The target is a cupin domain-containing protein from Actinomycetes, and the binder is a minibinder of 68 residues.

Target sequence: MSFFDLLADEGWEPLEFFQGDPTFYWNDGGFIANAPVDIAATLDGAMWRSTNVEPAFRWQGRRIRPDFTVPKRHVNHPQLMIVVGGQLTVEYGANGEQTRQLGPGEFWTGDEGVPFTITSGPEGVTYLECWDLQPLGLIETTWHDDGHWKRRESGSKKFPQP

Starting binder sequence: MSRIEELFKEVKEELKKLEDPEMRKFISKQLDAIWKEYQNGKVSDEVIWDYLEQLLQLIKIILKIAKR

The two are predicted to dock like this:
Amino acid sequence: MSFFDLLADEGWEPLEFFQGDPTFYWNDGGFIANAPVDIAATLDGAMWRSTNVEPAFRWQGRRIRPDFTVPKRHVNHPQLMIVVGGQLTVEYGANGEQTRQLGPGEFWTGDEGVPFTITSGPEGVTYLECWDLQPLGLIETTWHDDGHWKRRESGSKKFPQP
Amino acid sequence: MSRIEELFKEVKEELKKLEDPEMRKFISKQLDAIWKEYQNGKVSDEVIWDYLEQLLQLIKIILKIAKR
């Protein structure tokens, strides 16, 4: 097989937020390790990742269960999100005032440090996340549970505390 | 022309088929940056090959989805 089939049932694994070792996900260090306990509990069982080996052009497939909102965060790299199946709604901007609804083949680009939320549609969503070049550093997520929508620099790298 | 240069040309040709100018711009910016680093000897043949191969496959997937 020369490429990953994003529409297949095979090749997906759940994101497991309570594994205790953030480095076992090659692109999820800050996504998992920096999630506060309440956010991690919400996300557990709601998302899946593709099982591809880390490629030099950094991409990973993601799936989200139906009608689920991933809480507000920002990422320390520019990113491209491309919907493959289902629907994804992105809210972003200074006060969360911008909204994009994306179906298959549609996309959103996020600037480094700009907060956003994503919400899956009634059938869930399958989408790609793409980041800029290796080896430009770790892809890190900073979670926001304070209602801020302004650009922020990347934050903590600690595991969530119980 | 090297095999890597041939693959780079193939990626550029497939990228032109993406109709959305914002997506083309995002991908082109990343591709041109790493190609420059490769030409400057800062990126190994193995890394640039993997990058180009993965990007080519991604572009082809996007084109397939967009036709639906």

The structures and the effects on binding described here were all computed; they are plausible estimates from modelling, not measurements.

The first variant carried two substitutions in the binder, glutamine 30 to asparagine and tyrosine 51 to methionine. Together they were predicted to leave binding about unchanged, and the starting design remained the incumbent. Gln30, on the second helix, had lain against the target's Asp132. Asn30 instead touched Phe57 and Leu133 and hydrogen-bonded to the backbone of Leu133. On the third helix, Tyr51 had covered Ala56, Phe57 and Leu133, whereas Met51 made only marginal contact with Phe57. The binder also shifted in its modelled pose, so gains at one position may have offset losses at the other.

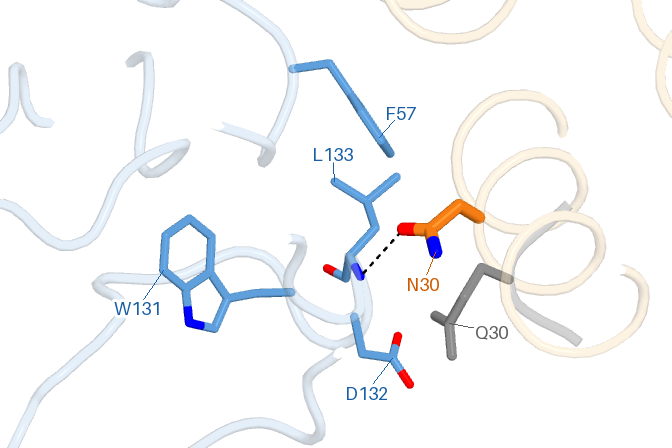
Glutamine 30 to asparagine, shown with target residues Phe57, Trp131, Asp132 and Leu133; the old side chain is gray, the new one orange and the target blue. The close-ups each come from a single predicted structure, whose polar contacts are dashed; the discussion ignores those that don't recur across predictions.

The next variant combined isoleucine 27 to tyrosine, valine 47 to aspartate and glutamine 54 to serine. It was predicted to diminish binding, and the incumbent was kept. Ile27 had no steady contact with the target and Val47 only grazed Ala56, but Gln54, on the third helix, had rested against Pro55 and hydrogen-bonded to Trp59. The model gave no reliable placement for the variant, so its new contacts cannot be read, nor can the loss be assigned to any one of the three.

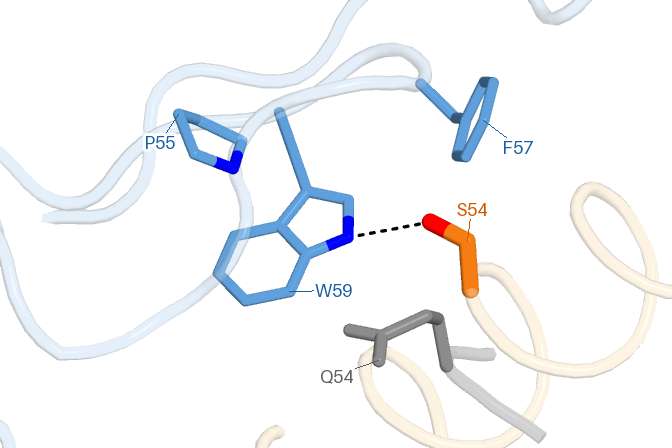
Glutamine 54 to serine, shown with target residues Pro55, Phe57 and Trp59.

Four substitutions followed: glutamate 22 to aspartate, phenylalanine 26 to tryptophan, alanine 33 to phenylalanine and tyrosine 51 to lysine. This variant was predicted to boost binding greatly and became the incumbent. Asp22 kept Glu22's contact with Phe107 but lost its hydrogen bond to Thr109. Trp26 exchanged Phe26's contacts with Pro78, Gln79 and Thr109 for Phe57, Cys130, Trp131 and Asp132, while keeping Leu80. Ala33 had scarcely met Leu133; Phe33 covered Leu133, Gln134 and Leu136. Lys51 retained only Ala56 of Tyr51's contacts. The binder's Lys29 also gained a salt bridge with Asp132. The larger aromatic surface at 26 and 33 probably contributed, though the four changes were not separated.

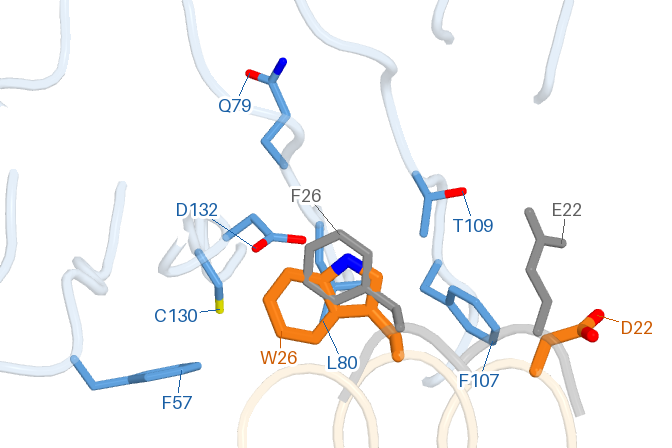
Phenylalanine 26 to tryptophan and glutamate 22 to aspartate, shown with target residues Phe57, Gln79, Leu80, Phe107, Thr109, Cys130 and Asp132.

Glutamine 30 to asparagine returned, now with leucine 58 to alanine. The pair was predicted to destabilize the complex severely, and the incumbent stood. In that design Gln30 touched Phe57 and Asp132 and hydrogen-bonded to both Asp132 and the backbone of Leu133, while Leu58, on the third helix, lay against Phe57 and Cys130. Both substitutions shortened a side chain at an occupied position, which may have cost contact, but no dependable pose emerged to show it.

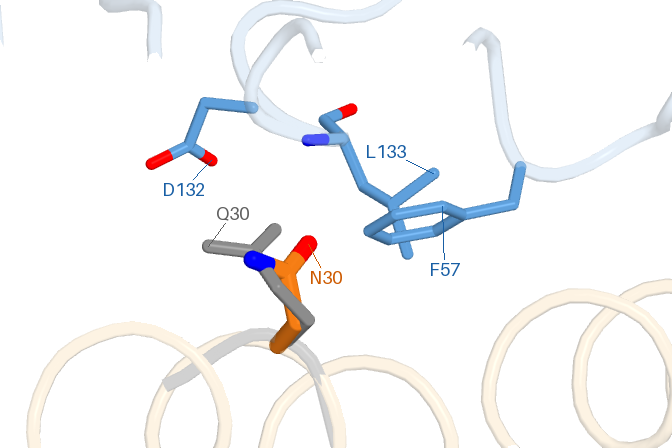
Glutamine 30 to asparagine, with the variant laid onto the earlier design's pose, beside target residues Phe57, Asp132 and Leu133.

Isoleucine 34 to leucine and lysine 51 to leucine were then tried together. They were expected neither to help nor to hurt noticeably, and the incumbent was retained. Ile34 had rested on Leu133; Leu34 made only slight contact with Phe57 and Leu133. Lys51 had met Ala56, and Leu51 met Phe57 instead. Elsewhere, the binder's Trp26 gave up Phe57 and gained Gln79. The contacts were rearranged more than increased, in keeping with the flat outcome.

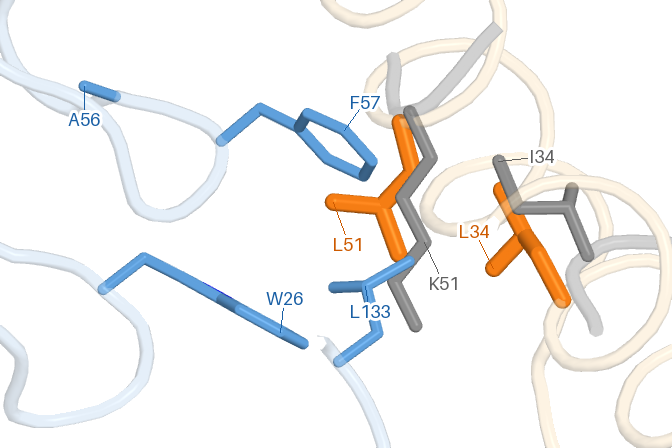
Lysine 51 to leucine and isoleucine 34 to leucine, shown with the target's Trp26, Ala56, Phe57 and Leu133.

The following variant joined glutamate 37 to serine, leucine 56 to glutamate, leucine 58 to alanine and isoleucine 61 to threonine. It was predicted to diminish binding greatly, and the incumbent was unchanged. Leu58 had contacted Phe57 and Cys130, and Ile61 had contacted Trp59; Glu37 only brushed Leu136, and Leu56 had no steady target contact. Trimming two nonpolar side chains at the interface may have weakened it, but the docked arrangement was too uncertain to apportion the damage.

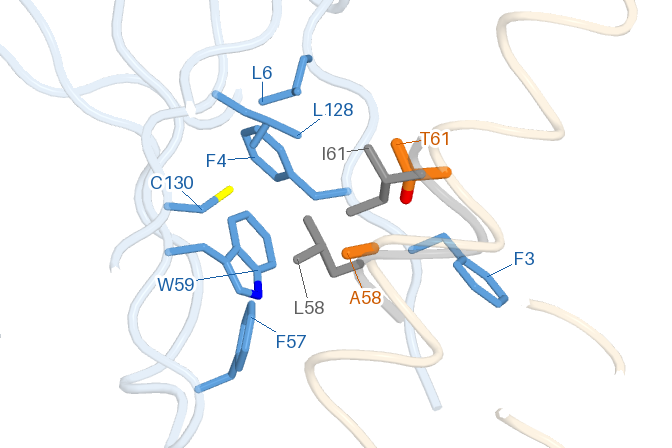
Leucine 58 to alanine and isoleucine 61 to threonine, with the variant laid onto the earlier design's pose, beside target residues Phe3, Phe4, Leu6, Phe57, Trp59, Leu128 and Cys130.

Aspartate 20 to phenylalanine came with glutamine 30 to glutamate. Binding was expected to be hurt badly, so neither change was carried forward. Asp20, in a loop, had sat against Phe107, and Gln30 had its contacts and hydrogen bonds at Phe57, Asp132 and Leu133. Glu30 would bring negative charge to the neighborhood of the acidic Asp132, a likely source of repulsion. The model did not place this variant reliably, and the part played by Phe20 remains unknown.

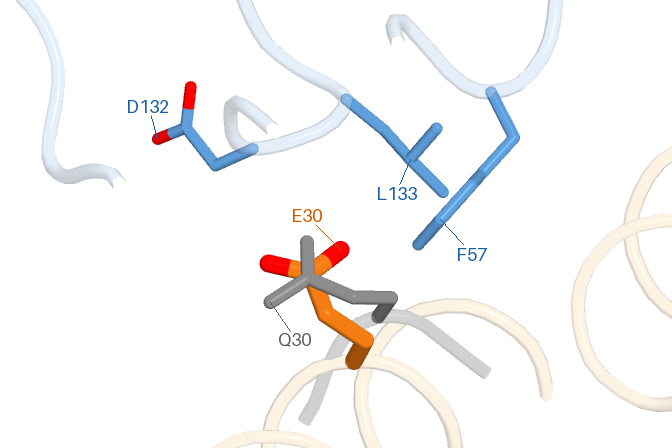
Glutamine 30 to glutamate, shown with target residues Phe57, Asp132 and Leu133.

Another variant carried methionine 23 to phenylalanine, lysine 51 to arginine, leucine 56 to phenylalanine and leucine 58 to arginine. It was predicted to destabilize the complex greatly, leaving the incumbent in place. Met23 had covered Leu80, Ile82 and Phe107; Lys51 had touched Ala56; Leu58 had met Phe57 and Cys130; and Leu56 had no steady role at the target. Arg58 would put a charged side chain where a nonpolar one had been, which may have been unfavorable. With no trustworthy pose, the four effects could not be told apart.

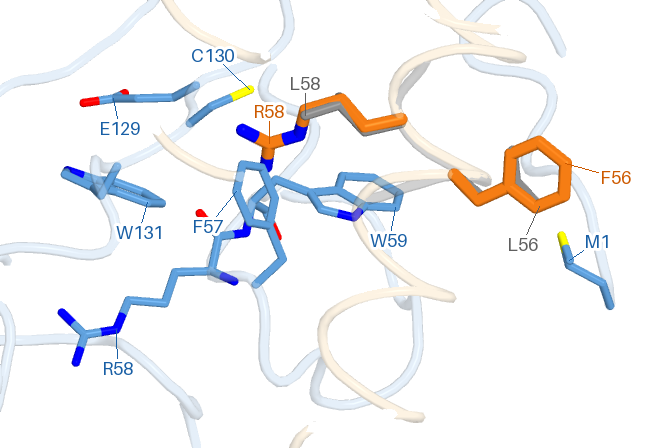
Leucine 58 to arginine and leucine 56 to phenylalanine, with the variant laid onto the earlier design's pose, beside the target's Met1, Phe57, Arg58, Trp59, Glu129, Cys130 and Trp131.

Methionine 23 to phenylalanine was next paired with phenylalanine 33 to leucine. The combination was predicted to diminish binding greatly, and the incumbent survived. Met23 had served Leu80, Ile82 and Phe107, while Phe33 had covered Leu133, Gln134 and Leu136. One substitution added an aromatic ring and the other removed one, but the prediction offered no firm interface from which to judge either.

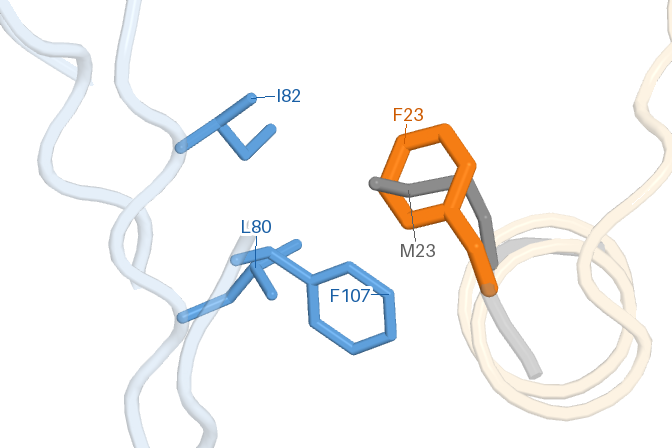
Methionine 23 to phenylalanine, shown with target residues Leu80, Ile82 and Phe107.

Phenylalanine 33 to leucine then appeared with aspartate 50 to lysine, glutamate 53 to glutamine and arginine 68 to tyrosine. This variant was expected to hurt binding, and the incumbent was kept. Leu33 had only a faint contact with Gln134 in place of Phe33's three neighbors. Asp50 and Glu53 lost their slight contacts with Ala56 and Met1, while Tyr68 preserved Arg68's contact with Leu7. The salt bridge between the binder's Lys29 and Asp132 also disappeared. The smaller surface of leucine at 33 plausibly contributed.

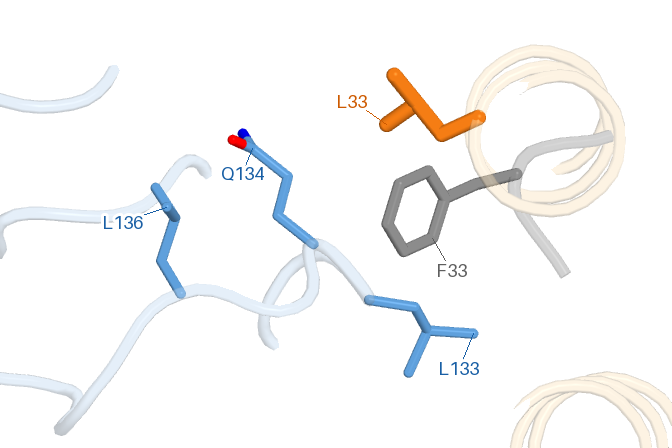
Phenylalanine 33 to leucine, shown with target residues Leu133, Gln134 and Leu136.

The same change at 33, phenylalanine to leucine, was combined with leucine 55 to proline. Together they were predicted to destabilize the complex severely, and the incumbent remained. Phe33 had covered Leu133, Gln134 and Leu136, and Leu55 had rested on Phe57. Proline commonly disrupts helices, and position 55 lies in the third helix, so a disturbed binder fold is a reasonable suspicion; the unsettled pose could not confirm it.

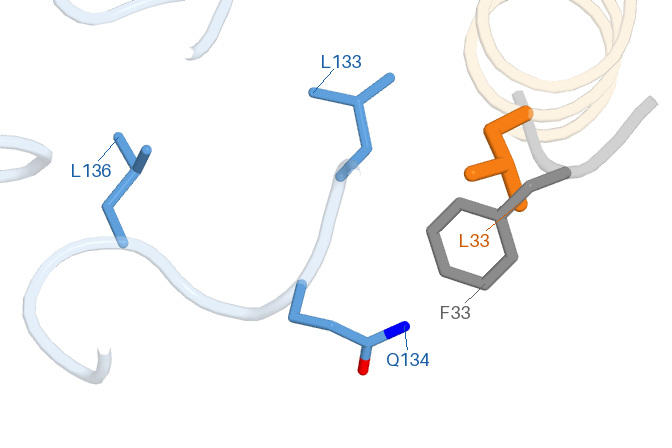
Phenylalanine 33 to leucine, in the variant that also carried proline 55, shown with target residues Leu133, Gln134 and Leu136.

Methionine 23 to isoleucine and lysine 51 to methionine were introduced together. The variant was predicted to boost binding and became the new incumbent. Ile23 maintained all of Met23's contacts with Leu80, Ile82 and Phe107. Met51 left Ala56, which Lys51 had touched, and lay against Leu133. Gln54 now made a hydrogen bond to Trp59 through its own backbone, and Leu58 reached Trp59. An uncharged side chain at 51 may suit nonpolar Leu133 better, although the two substitutions were not tested apart.

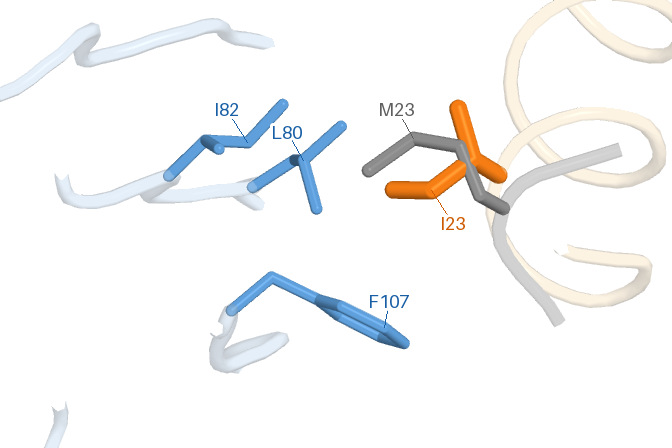
Methionine 23 to isoleucine, shown with target residues Leu80, Ile82 and Phe107.

On this design, glutamine 30 to asparagine was tried with valine 47 to aspartate. The outcome was a large predicted loss of binding, and the incumbent was not replaced. Asn30 kept the hydrogen bonds to Asp132 and the Leu133 backbone, and still touched Leu133, but no longer lay against Asp132. Position 47 had no steady target contact before or after. The binder's Trp26 lost a hydrogen bond to Asp132, and its Ile65 lost Leu128. These modest differences do not fully explain so large a drop.

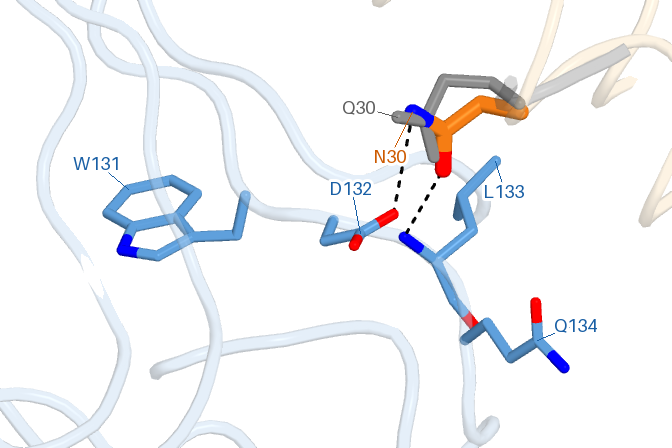
Glutamine 30 to asparagine, in the variant that also carried aspartate 47, shown with target residues Trp131, Asp132, Leu133 and Gln134.

Glutamine 30 to asparagine was also combined with valine 43 to alanine. Again the complex was predicted to be greatly destabilized, and the incumbent held. Asn30 retained the same two hydrogen bonds and its contact with Leu133, while Ala43 lost Val43's marginal touch on Leu136. The binder's Ile23 came away from Leu80, and Trp26 again lost its hydrogen bond to Asp132. The contacts alone leave the size of the effect unexplained.

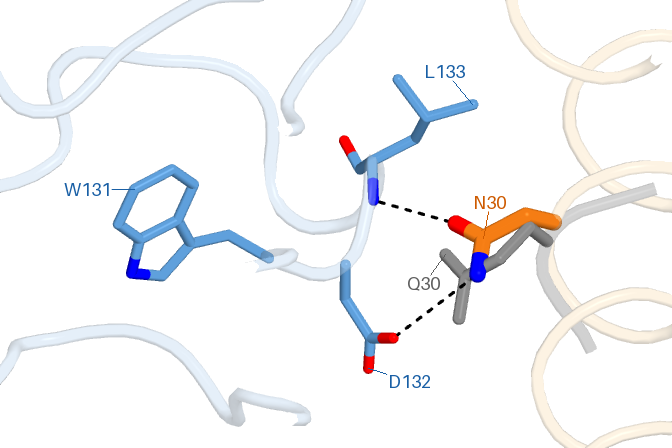
Glutamine 30 to asparagine, in the variant that also carried alanine 43, shown with target residues Trp131, Asp132 and Leu133.

Glutamine 54 to serine, leucine 58 to alanine and arginine 68 to glutamine formed the next variant. It was predicted to stabilize the complex and took over as the incumbent. Ser54 kept Phe57 and the hydrogen bond from its backbone to Trp59, then added contact with Pro55 and a side-chain hydrogen bond to the backbone of Phe57. Ala58 exchanged Cys130 for Phe57 while keeping Trp59. Gln68 gave up Leu7 but preserved its hydrogen bond to the backbone of Val84. The small, polar serine may have suited this site, though its share of the gain was not isolated.

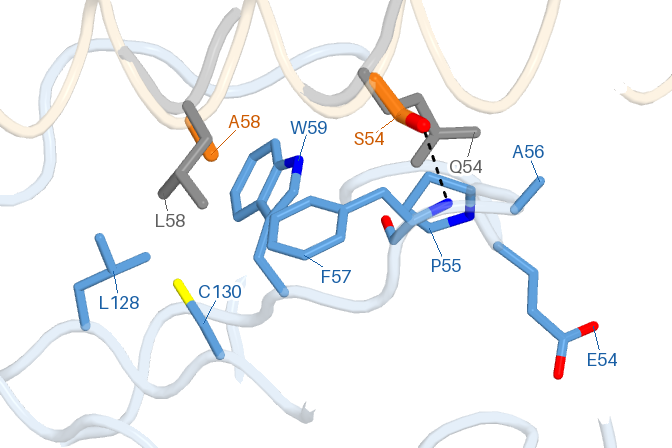
Glutamine 54 to serine and leucine 58 to alanine, shown with the target's Glu54, Pro55, Ala56, Phe57, Trp59, Leu128 and Cys130.

Tryptophan 26 to phenylalanine, aspartate 50 to glutamine and serine 54 to glutamate were then combined. They were expected to hurt binding greatly, and the incumbent stayed. Phe26 kept Gln79, Leu80, Cys130 and Trp131 but lost Phe57 and Asp132. Gln50 made only faint contacts around Ala56, where Asp50 had rested more firmly. Glu54 lost Pro55 and the side-chain hydrogen bond to the Phe57 backbone, though its own backbone still bonded to Trp59. The smaller aromatic surface at 26 may have contributed alongside the other changes.

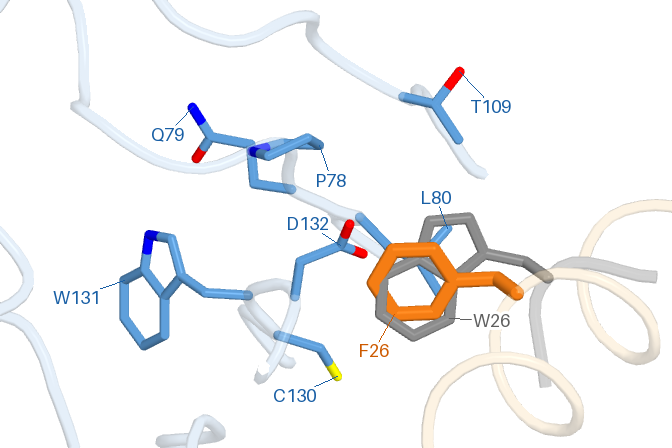
Tryptophan 26 to phenylalanine, shown with target residues Pro78, Gln79, Leu80, Thr109, Cys130, Trp131 and Asp132.

The overall best design was therefore the one carrying serine 54, alanine 58 and glutamine 68 on top of the earlier accepted substitutions. It was predicted to bind far better than the starting design.

Final binder sequence: MSRIEELFKEVKEELKKLEDPDIRKWISKQLDFIWKEYQNGKVSDEVIWDMLESLLQAIKIILKIAKQ

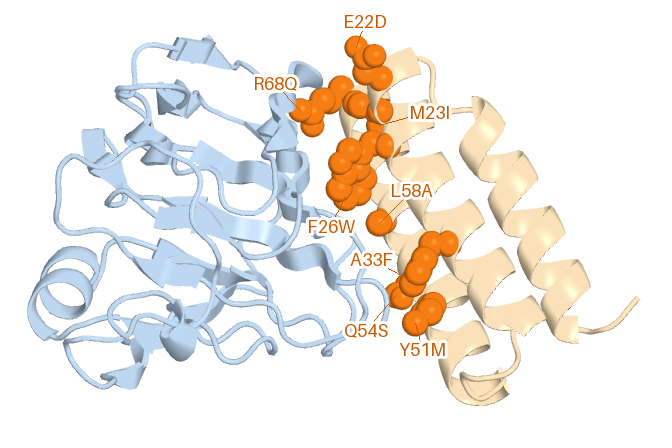
The whole final complex, with the target pale blue, the binder pale orange and the side chains that differ from the start as orange spheres.

Taken together, the predictions favored a binder that covers the target's nonpolar and aromatic surface while respecting the acidic Asp132. On the second helix, they favored a broad aromatic at 26, where tryptophan spanned Phe57 to Asp132, and phenylalanine at 33 against Leu133, Gln134 and Leu136. Every variant with leucine at 33 fared worse, but always with other changes present. Isoleucine suited 23, facing Phe107, whereas both variants with phenylalanine there did badly. Glutamine was the safest choice at 30: asparagine was neutral once and accompanied large losses three times, and glutamate would add negative charge near Asp132. A lysine at 29 could instead pair with that acid.

On the third helix, serine at 54 and alanine at 58 worked together beside Phe57 and Trp59. Neither is a universal improvement, since each also appeared in variants that fared worse. Position 51 tolerated several side chains, with methionine present in the best design. Aspartate at 50 is worth keeping, as the variants with lysine or glutamine there lost ground, though never through that change alone. The predictions also advise caution with arginine at 58, glutamate at 54 and proline at 55, each of which appeared only in a variant with a large predicted loss.